# Shaping a nanobody against the helical face of PatD

An arginine stood out from one helix of the heterocyst frequency control protein PatD, from Cyanobacteriota, offering a binder both a charged tip and a long hydrocarbon stem. A 117-residue nanobody (VHH) was modelled against the surface around it. All structures and binding outcomes described here were computed, and none came from a laboratory assay.

PatD target: MLSKSHQQELLGWLELLKSLNLLLCADTNNFTLIQNKWYQIQDYLQIKIMTLNSDELDISQQSLFQSWQTETYRYIRLLKTDFLFYQSAKQITTKESRFLVIQQRLNEAINLTDNYLLAVLD

Starting nanobody: QLQLVESGGGLVQAGGSLRLSCTASGSTIMMGWFRQGPGKEREFVAVIDLVLRSTYYVDSVKGRFTISRDNAKNTLYLQMNSLKSEDTAVYYCAAEPEGSRGDLWYWGKGTRVTVSS

Numbering ran sequentially along each chain, with no antibody scheme. The arginine, PatD's Arg77, began in salt bridges with binder Asp49 and Glu96, while binder Ile29 and Leu52 lay against it. A script chose swaps in the nanobody, and each trial was built on and compared with the incumbent, the best design up to that point.

## Around target Arg77 and Asp43

Trial 1 put leucine in place of Ile29 and tyrosine in place of Val51 on the binder, and predicted binding was about flat against the incumbent. Ile29 had rested on target Arg77, whereas leucine only grazed it and target Tyr73. The new tyrosine met Tyr73 as valine had, so the larger ring found no new partner. The starting design stayed.

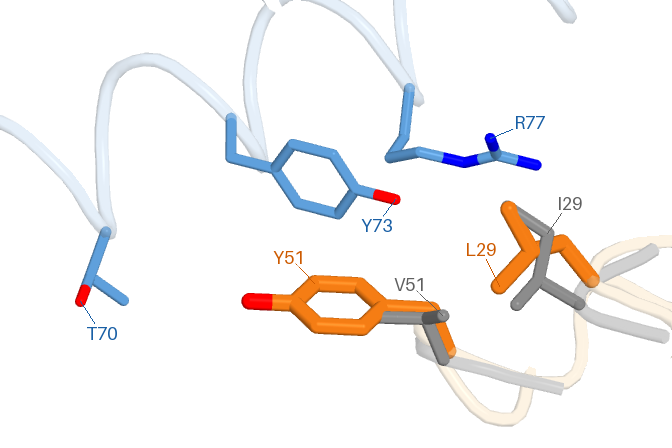
Leucine in place of Ile29 and tyrosine in place of Val51 near target Thr70, Tyr73 and Arg77, with old side chains gray, new ones orange and target residues blue. These views use one predicted model apiece and draw its polar contacts as dashes; the text follows the consensus of the predictions, so the two can differ.

In trial 2, threonine in place of Arg101 and phenylalanine in place of Trp105 produced far looser predicted binding than the incumbent's. Arg101 had formed a salt bridge with target Asp43 and leaned on target Ile47, while Trp105 had no steady partner. The variant could not be placed reliably, leaving it unclear which swap did the damage.

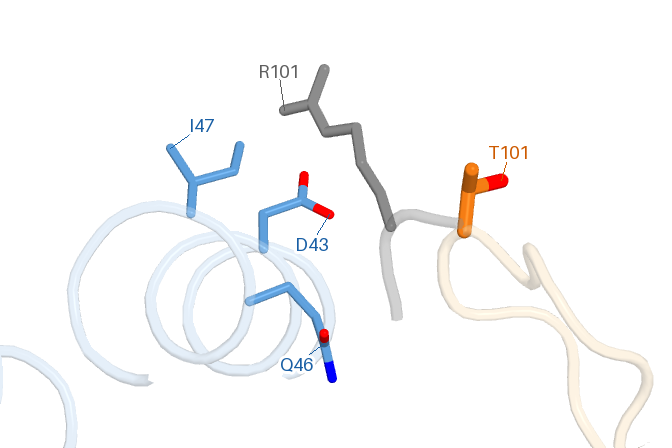
Threonine in place of Arg101, with target Asp43, Gln46 and Ile47.

Trial 3, aspartate in place of Ile29 with proline in place of Glu98, gave a worse predicted binder. The first swap removed a hydrophobic neighbour of target Arg77, and the second restricted the backbone at a position with no consistent target contact. No dependable complex emerged to show what either new residue did.

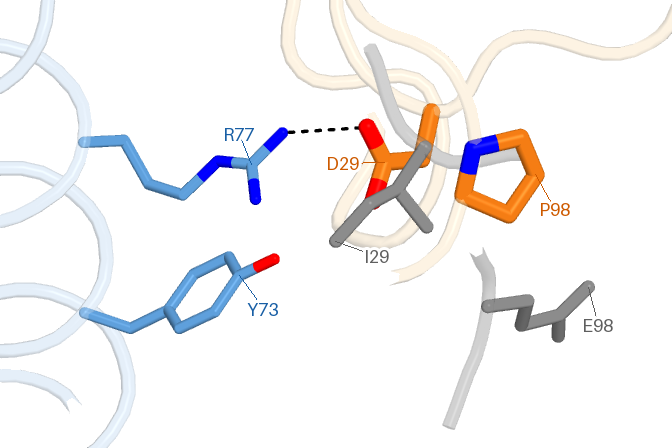
Aspartate in place of Ile29 and proline in place of Glu98, with target Tyr73 and Arg77.

Trial 4 tested aspartate in place of Ile29 alone, and in the prediction it seemed to bind much less strongly than the incumbent. Its position on PatD was again uncertain. An acid near target Arg77 might look attractive, but in this background it apparently could not replace isoleucine's nonpolar contact. The milder loss in trial 3 suggested that proline had offset some of the harm.

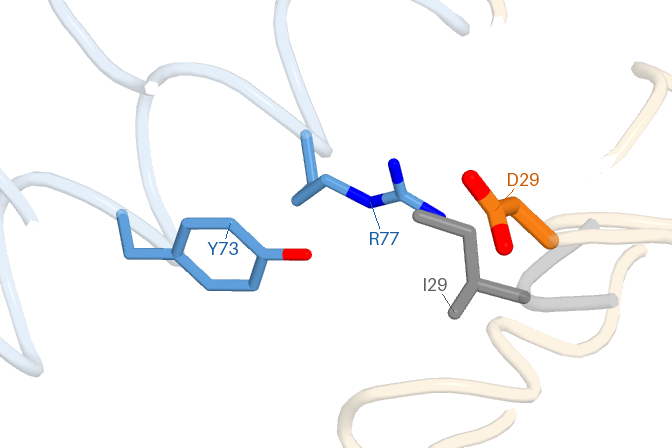
Aspartate in place of Ile29, beside target Tyr73 and Arg77.

Put simply, trial 5's asparagine in place of Asp49 was predicted to make the binder stick far less tightly. Asp49 had paired with target Arg77, and the variant had no well-defined binding mode. Asparagine is nearly the same size as aspartate but neutral, which pointed to the charge as the feature that mattered.

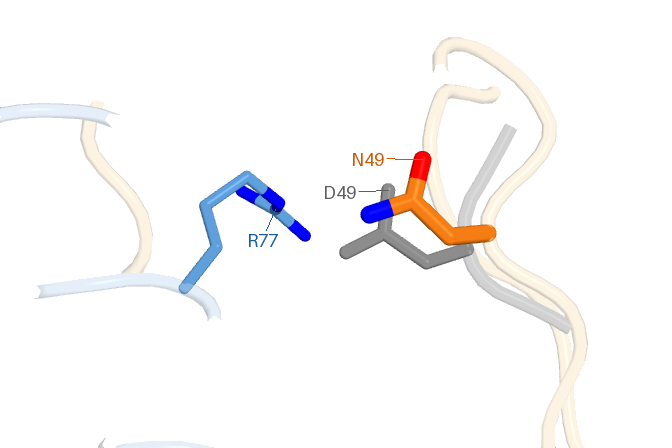
Asparagine in place of Asp49, overlaid on the earlier design's pose beside target Arg77.

With tryptophan in place of Asp49 in trial 6, computed binding went sharply down against the incumbent. This variant also lacked a trustworthy placement. The bulky ring may have been hard to accommodate, but the simplest reading of both swaps was that target Arg77 had lost an acidic partner. Asp49 was retained.

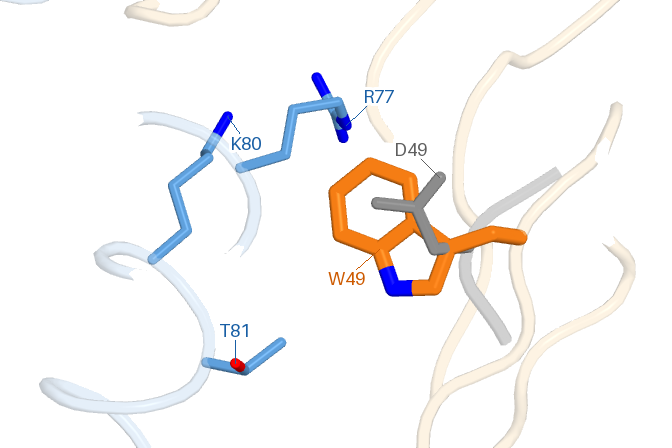
Tryptophan in place of Asp49, overlaid on the earlier design's pose with target Arg77, Lys80 and Thr81.

## CDR3 beside target Tyr39 and Asp43

In trial 7, isoleucine in place of Arg101 and asparagine in place of Asp103 produced tighter predicted binding than the incumbent's. Both sat in CDR3, the nanobody's third binding loop. Isoleucine gave up the salt bridge to target Asp43 and only brushed that residue, while Asn103 lay against target Tyr39 as aspartate had. These contacts did not explain the gain, although removing an acid from a loop facing Asp43 may have helped. Both swaps were carried forward, with their separate contributions unknown.

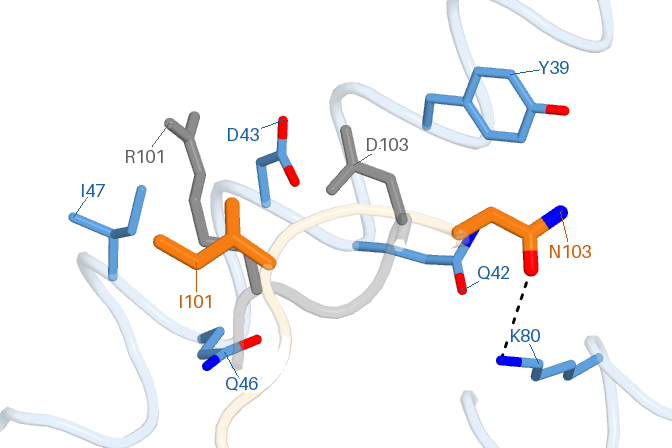
Isoleucine in place of Arg101 and asparagine in place of Asp103, with target Tyr39, Gln42, Asp43, Gln46, Ile47 and Lys80.

Trial 8, tyrosine in place of Gly99 with lysine in place of Gly102, gave a much worse predicted binder. Gly99 had no regular contact, but the backbone of Gly102 had hydrogen-bonded to target Asp43. Lysine could in principle have paired with that acid, yet no convincing complex formed. Two large side chains replacing flexible glycines may have changed the loop's shape.

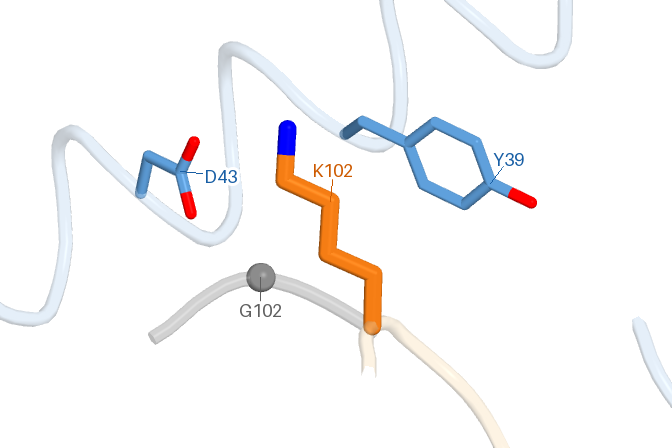
Lysine in place of Gly102, near target Tyr39 and Asp43.

## The target's Phe85 patch and the interface rim

The trial 9 variant, with phenylalanine in place of Tyr56, seemed in the model to bind about as strongly as the incumbent. Either ring sat against target Thr81 and Phe85, suggesting that the aromatic surface did the work and the hydroxyl added little. Tyr56 remained.

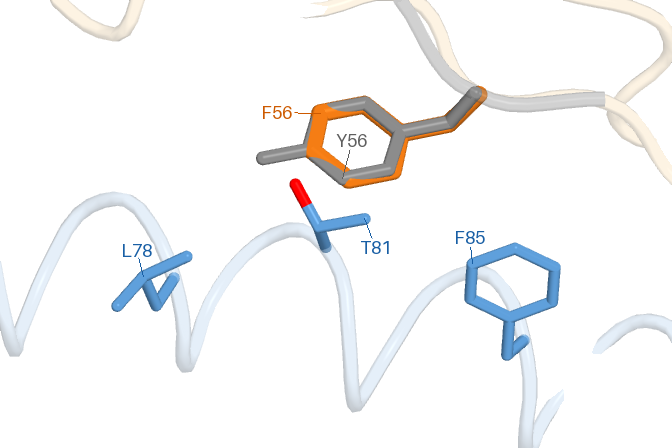
Phenylalanine in place of Tyr56, with target Leu78, Thr81 and Phe85.

In plain terms, trial 10's aspartate in place of Ile29 and valine in place of Ser100 made the modelled binder stick more tightly. Old and new residues alike made only glancing contact, position 29 with target Tyr73 and Arg77, and position 100 with target Gln46. The changes came elsewhere. Binder Ile101 settled against target Leu45 and Gln46 and gained a backbone hydrogen bond to the latter. Meanwhile, binder Met30 eased off target Lys80, and binder Gly102 lost its bond to target Asp43.

Valine's branched side chain might have steered the loop, though this trial did not isolate it. Ile29 had already loosened its hold on Arg77 in the incumbent, which could explain why aspartate was acceptable here after being so costly in trial 4. Both swaps were kept.

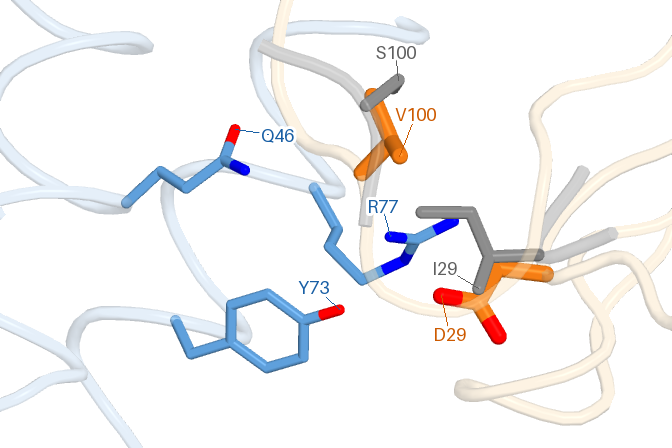
Aspartate in place of Ile29 and valine in place of Ser100, with target Gln46, Tyr73 and Arg77.

## CDR3 over target Gln42 and Asp43

Trial 11 put glutamate in place of Gly102 on the binder, and predicted binding fell far below the incumbent's. The glycine backbone had by then been hydrogen-bonding to target Lys80. Glutamate instead brought a negative charge close to target Asp43, so repulsion between the acids was a likely cause.

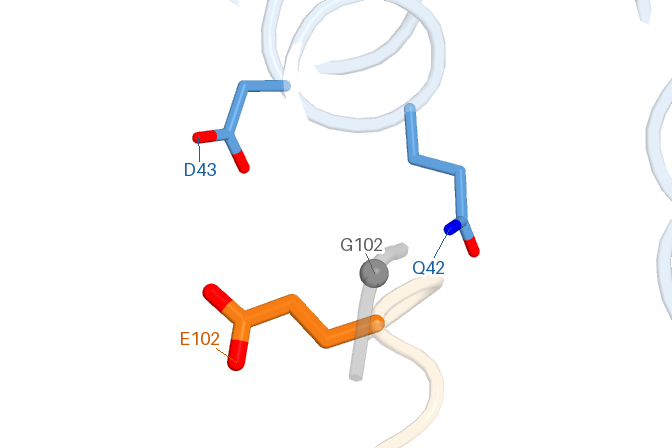
Glutamate in place of Gly102, beside target Gln42 and Asp43.

In trial 12, isoleucine in place of Gly102 produced tighter computed binding than the incumbent's. The new side chain lay across target Tyr39, Gln42 and Asp43. Next door, binder Ile101 gained backbone hydrogen bonds to target Gln42 and Lys80, and binder Asn103 traded its contact with Tyr39 for a hydrogen bond to Gln42.

Position 102 therefore had room for a side chain. Even polar residues expose carbon surface, and isoleucine probably covered it without glutamate's charge penalty while helping its neighbours line up. This variant became the incumbent.

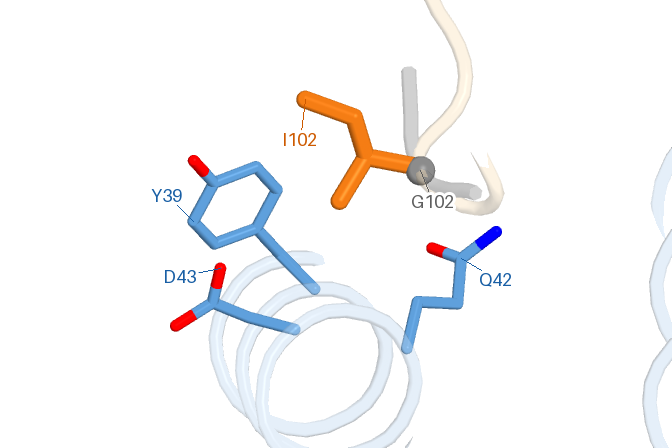
Isoleucine in place of Gly102, with target Tyr39, Gln42 and Asp43.

## CDR2 along the target's Arg77 helix

Trial 13, threonine in place of Asp49 with tryptophan in place of Tyr56, gave a far worse predicted binder. It removed the acid paired with target Arg77 and enlarged the ring resting on target Thr81 and Phe85, and no reliable arrangement resulted. The missing charge fitted trials 5 and 6 and could have been enough, so tryptophan's own effect remained unknown.

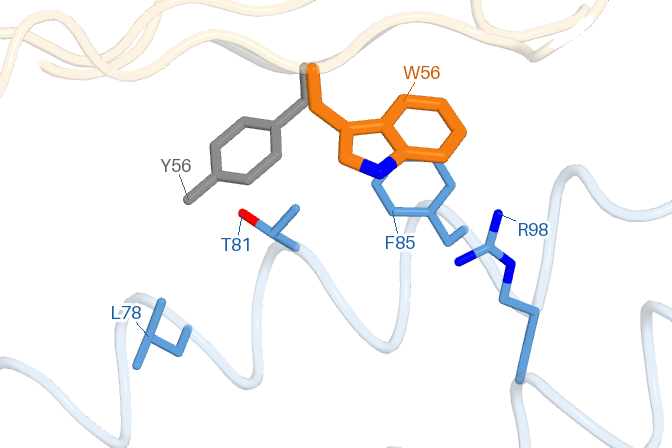
Tryptophan in place of Tyr56, overlaid on the earlier design's pose with target Leu78, Thr81, Phe85 and Arg98.

## Across the two target helices

With threonine in place of Ile102, the trial 14 variant seemed in the prediction to bind less strongly than the incumbent. Threonine merely skimmed target Gln42, Asp43, Gln46 and Lys80. Binder Ile101 lost both its backbone bond and its close fit to Gln42, and binder Val47 came away from target Leu84. Binder Glu96 gained a salt bridge to target Arg77, and binder Asn103 hydrogen-bonded to and leaned on target Tyr39, but these did not compensate. Since threonine is also branched near the backbone, isoleucine's larger nonpolar surface was probably what counted.

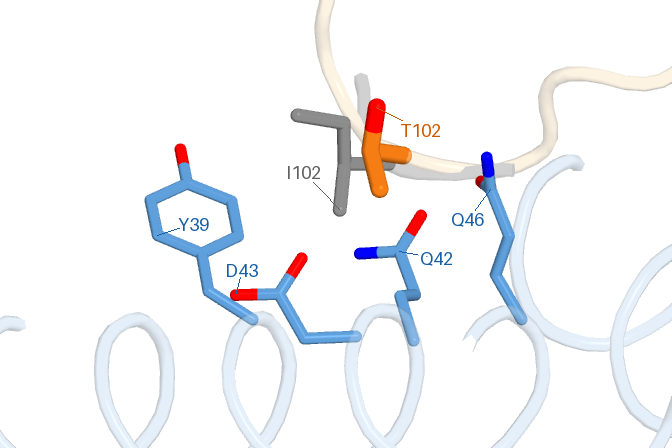
Threonine in place of Ile102, with target Tyr39, Gln42, Asp43 and Gln46.

Simply put, trial 15's serine in place of Val100 and threonine in place of Ile101 were predicted to make the binder stick much less tightly. Serine, like valine, made only faint contact. Ile101, however, had nestled among target Gln42, Leu45, Gln46 and Tyr73, its backbone bonded to target Gln42, Gln46 and Lys80, whereas threonine simply rested on Gln46.

The nanobody shifted, its Ile102 left Gln42 and Asp43 of the target, and its Asn103 lost the bond to Gln42. This suggested that Ile101 anchored the loop between the helices, although the return to serine may have shared the blame.

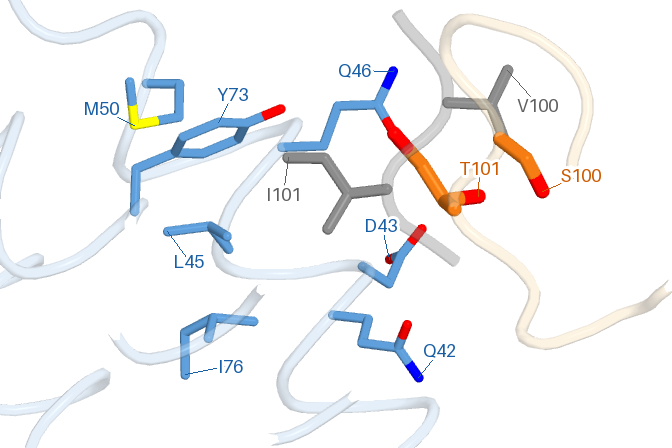
Serine in place of Val100 and threonine in place of Ile101, among target residues including Gln42, Leu45, Gln46 and Tyr73.

Trial 16 put glutamine in place of Val51 and glutamate in place of Asn103, and modelled binding dropped steeply against the incumbent. Val51 had covered parts of target Tyr73 and Arg77, and Asn103 had hydrogen-bonded to target Gln42 and Lys80. Glutamine is longer and more polar than valine, and a charged glutamate side chain cannot donate a hydrogen bond as asparagine can. Either might have mattered, but the complex was too uncertain to tell.

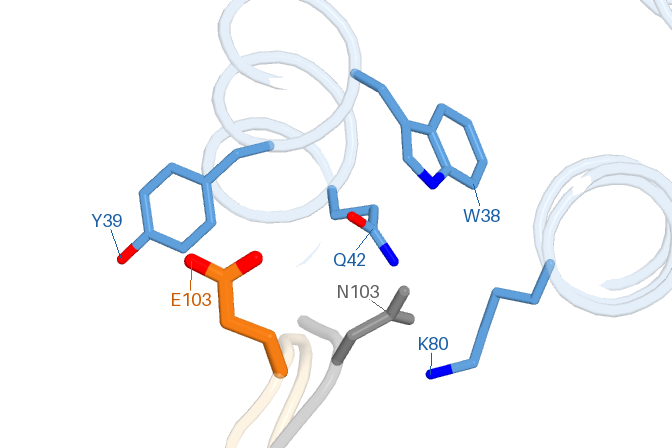
Glutamate in place of Asn103, overlaid on the earlier design's pose with target Trp38, Tyr39, Gln42 and Lys80.

In trial 17, asparagine in place of Met30 and glutamine in place of Ile102 produced far looser predicted binding than the incumbent's. Met30 had only lightly met target Arg77, Lys80 and Thr81. Asn30 formed a hydrogen bond to Arg77, as did the backbone of binder Asp29. Gln102, though, kept only target Tyr39 of isoleucine's partners, and binder Ile101 lost its backbone bond to target Gln42. As in trial 14, new polar contacts apparently failed to make up for a less snug CDR3, although Asn30 could have carried its own cost.

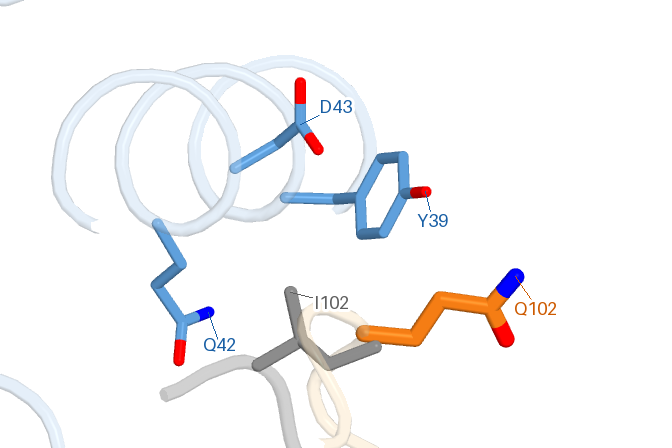
Glutamine in place of Ile102, with target Tyr39, Gln42 and Asp43.

Trial 18, tyrosine in place of Glu96, gave a much worse predicted binder. Glu96 had held a salt bridge with target Lys80, and the variant could not be positioned with any certainty. Loss of the charge, the bulk of the ring, or both could have been responsible.

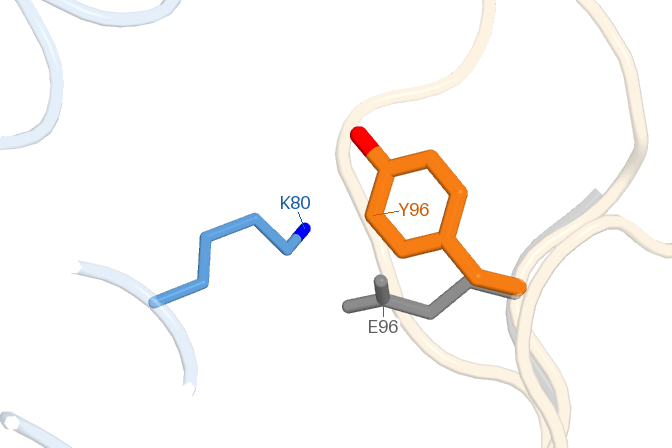
Tyrosine in place of Glu96, overlaid on the earlier design's pose beside target Lys80.

## The whole interface

The best design overall came from trial 12. It differed from the start by Asp29, Val100, Ile101, Ile102 and Asn103, and was predicted to bind far better, with a confidently modelled interface.

Its sequence: QLQLVESGGGLVQAGGSLRLSCTASGSTDMMGWFRQGPGKEREFVAVIDLVLRSTYYVDSVKGRFTISRDNAKNTLYLQMNSLKSEDTAVYYCAAEPEGVIINLWYWGKGTRVTVSS

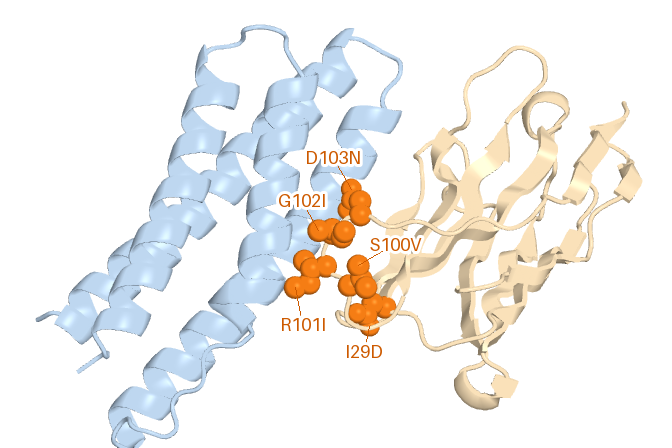
The final complex, with PatD pale blue, the nanobody pale orange and side chains that differ from the start as orange spheres.

Along one helix, the predictions favored acids at binder positions 49 and 96, facing target Arg77 and Lys80. Nonpolar contacts flanked them: binder Val51 on target Tyr73 and Arg77, and tyrosine or phenylalanine at binder position 56 on target Thr81 and Phe85. Binder Leu52 met target Arg74, Arg77 and Leu78, and binder Phe34, Phe44 and Val47 gathered around target Leu84, though these binder positions were never varied.

Toward the other helix, the predictions favored a hydrophobic stretch of CDR3. Binder Ile101 reached target Leu45 and Tyr73 with its backbone hydrogen-bonded to both helices, binder Ile102 covered target Tyr39, Gln42 and Asp43, and a neutral amide at binder position 103 linked target Gln42 and Lys80. The preference at binder position 29 depended on the rest of the design. The changes to avoid, according to the predictions, were removing either key acid, placing a negative charge beside target Asp43, and trading the loop's isoleucines for polar side chains.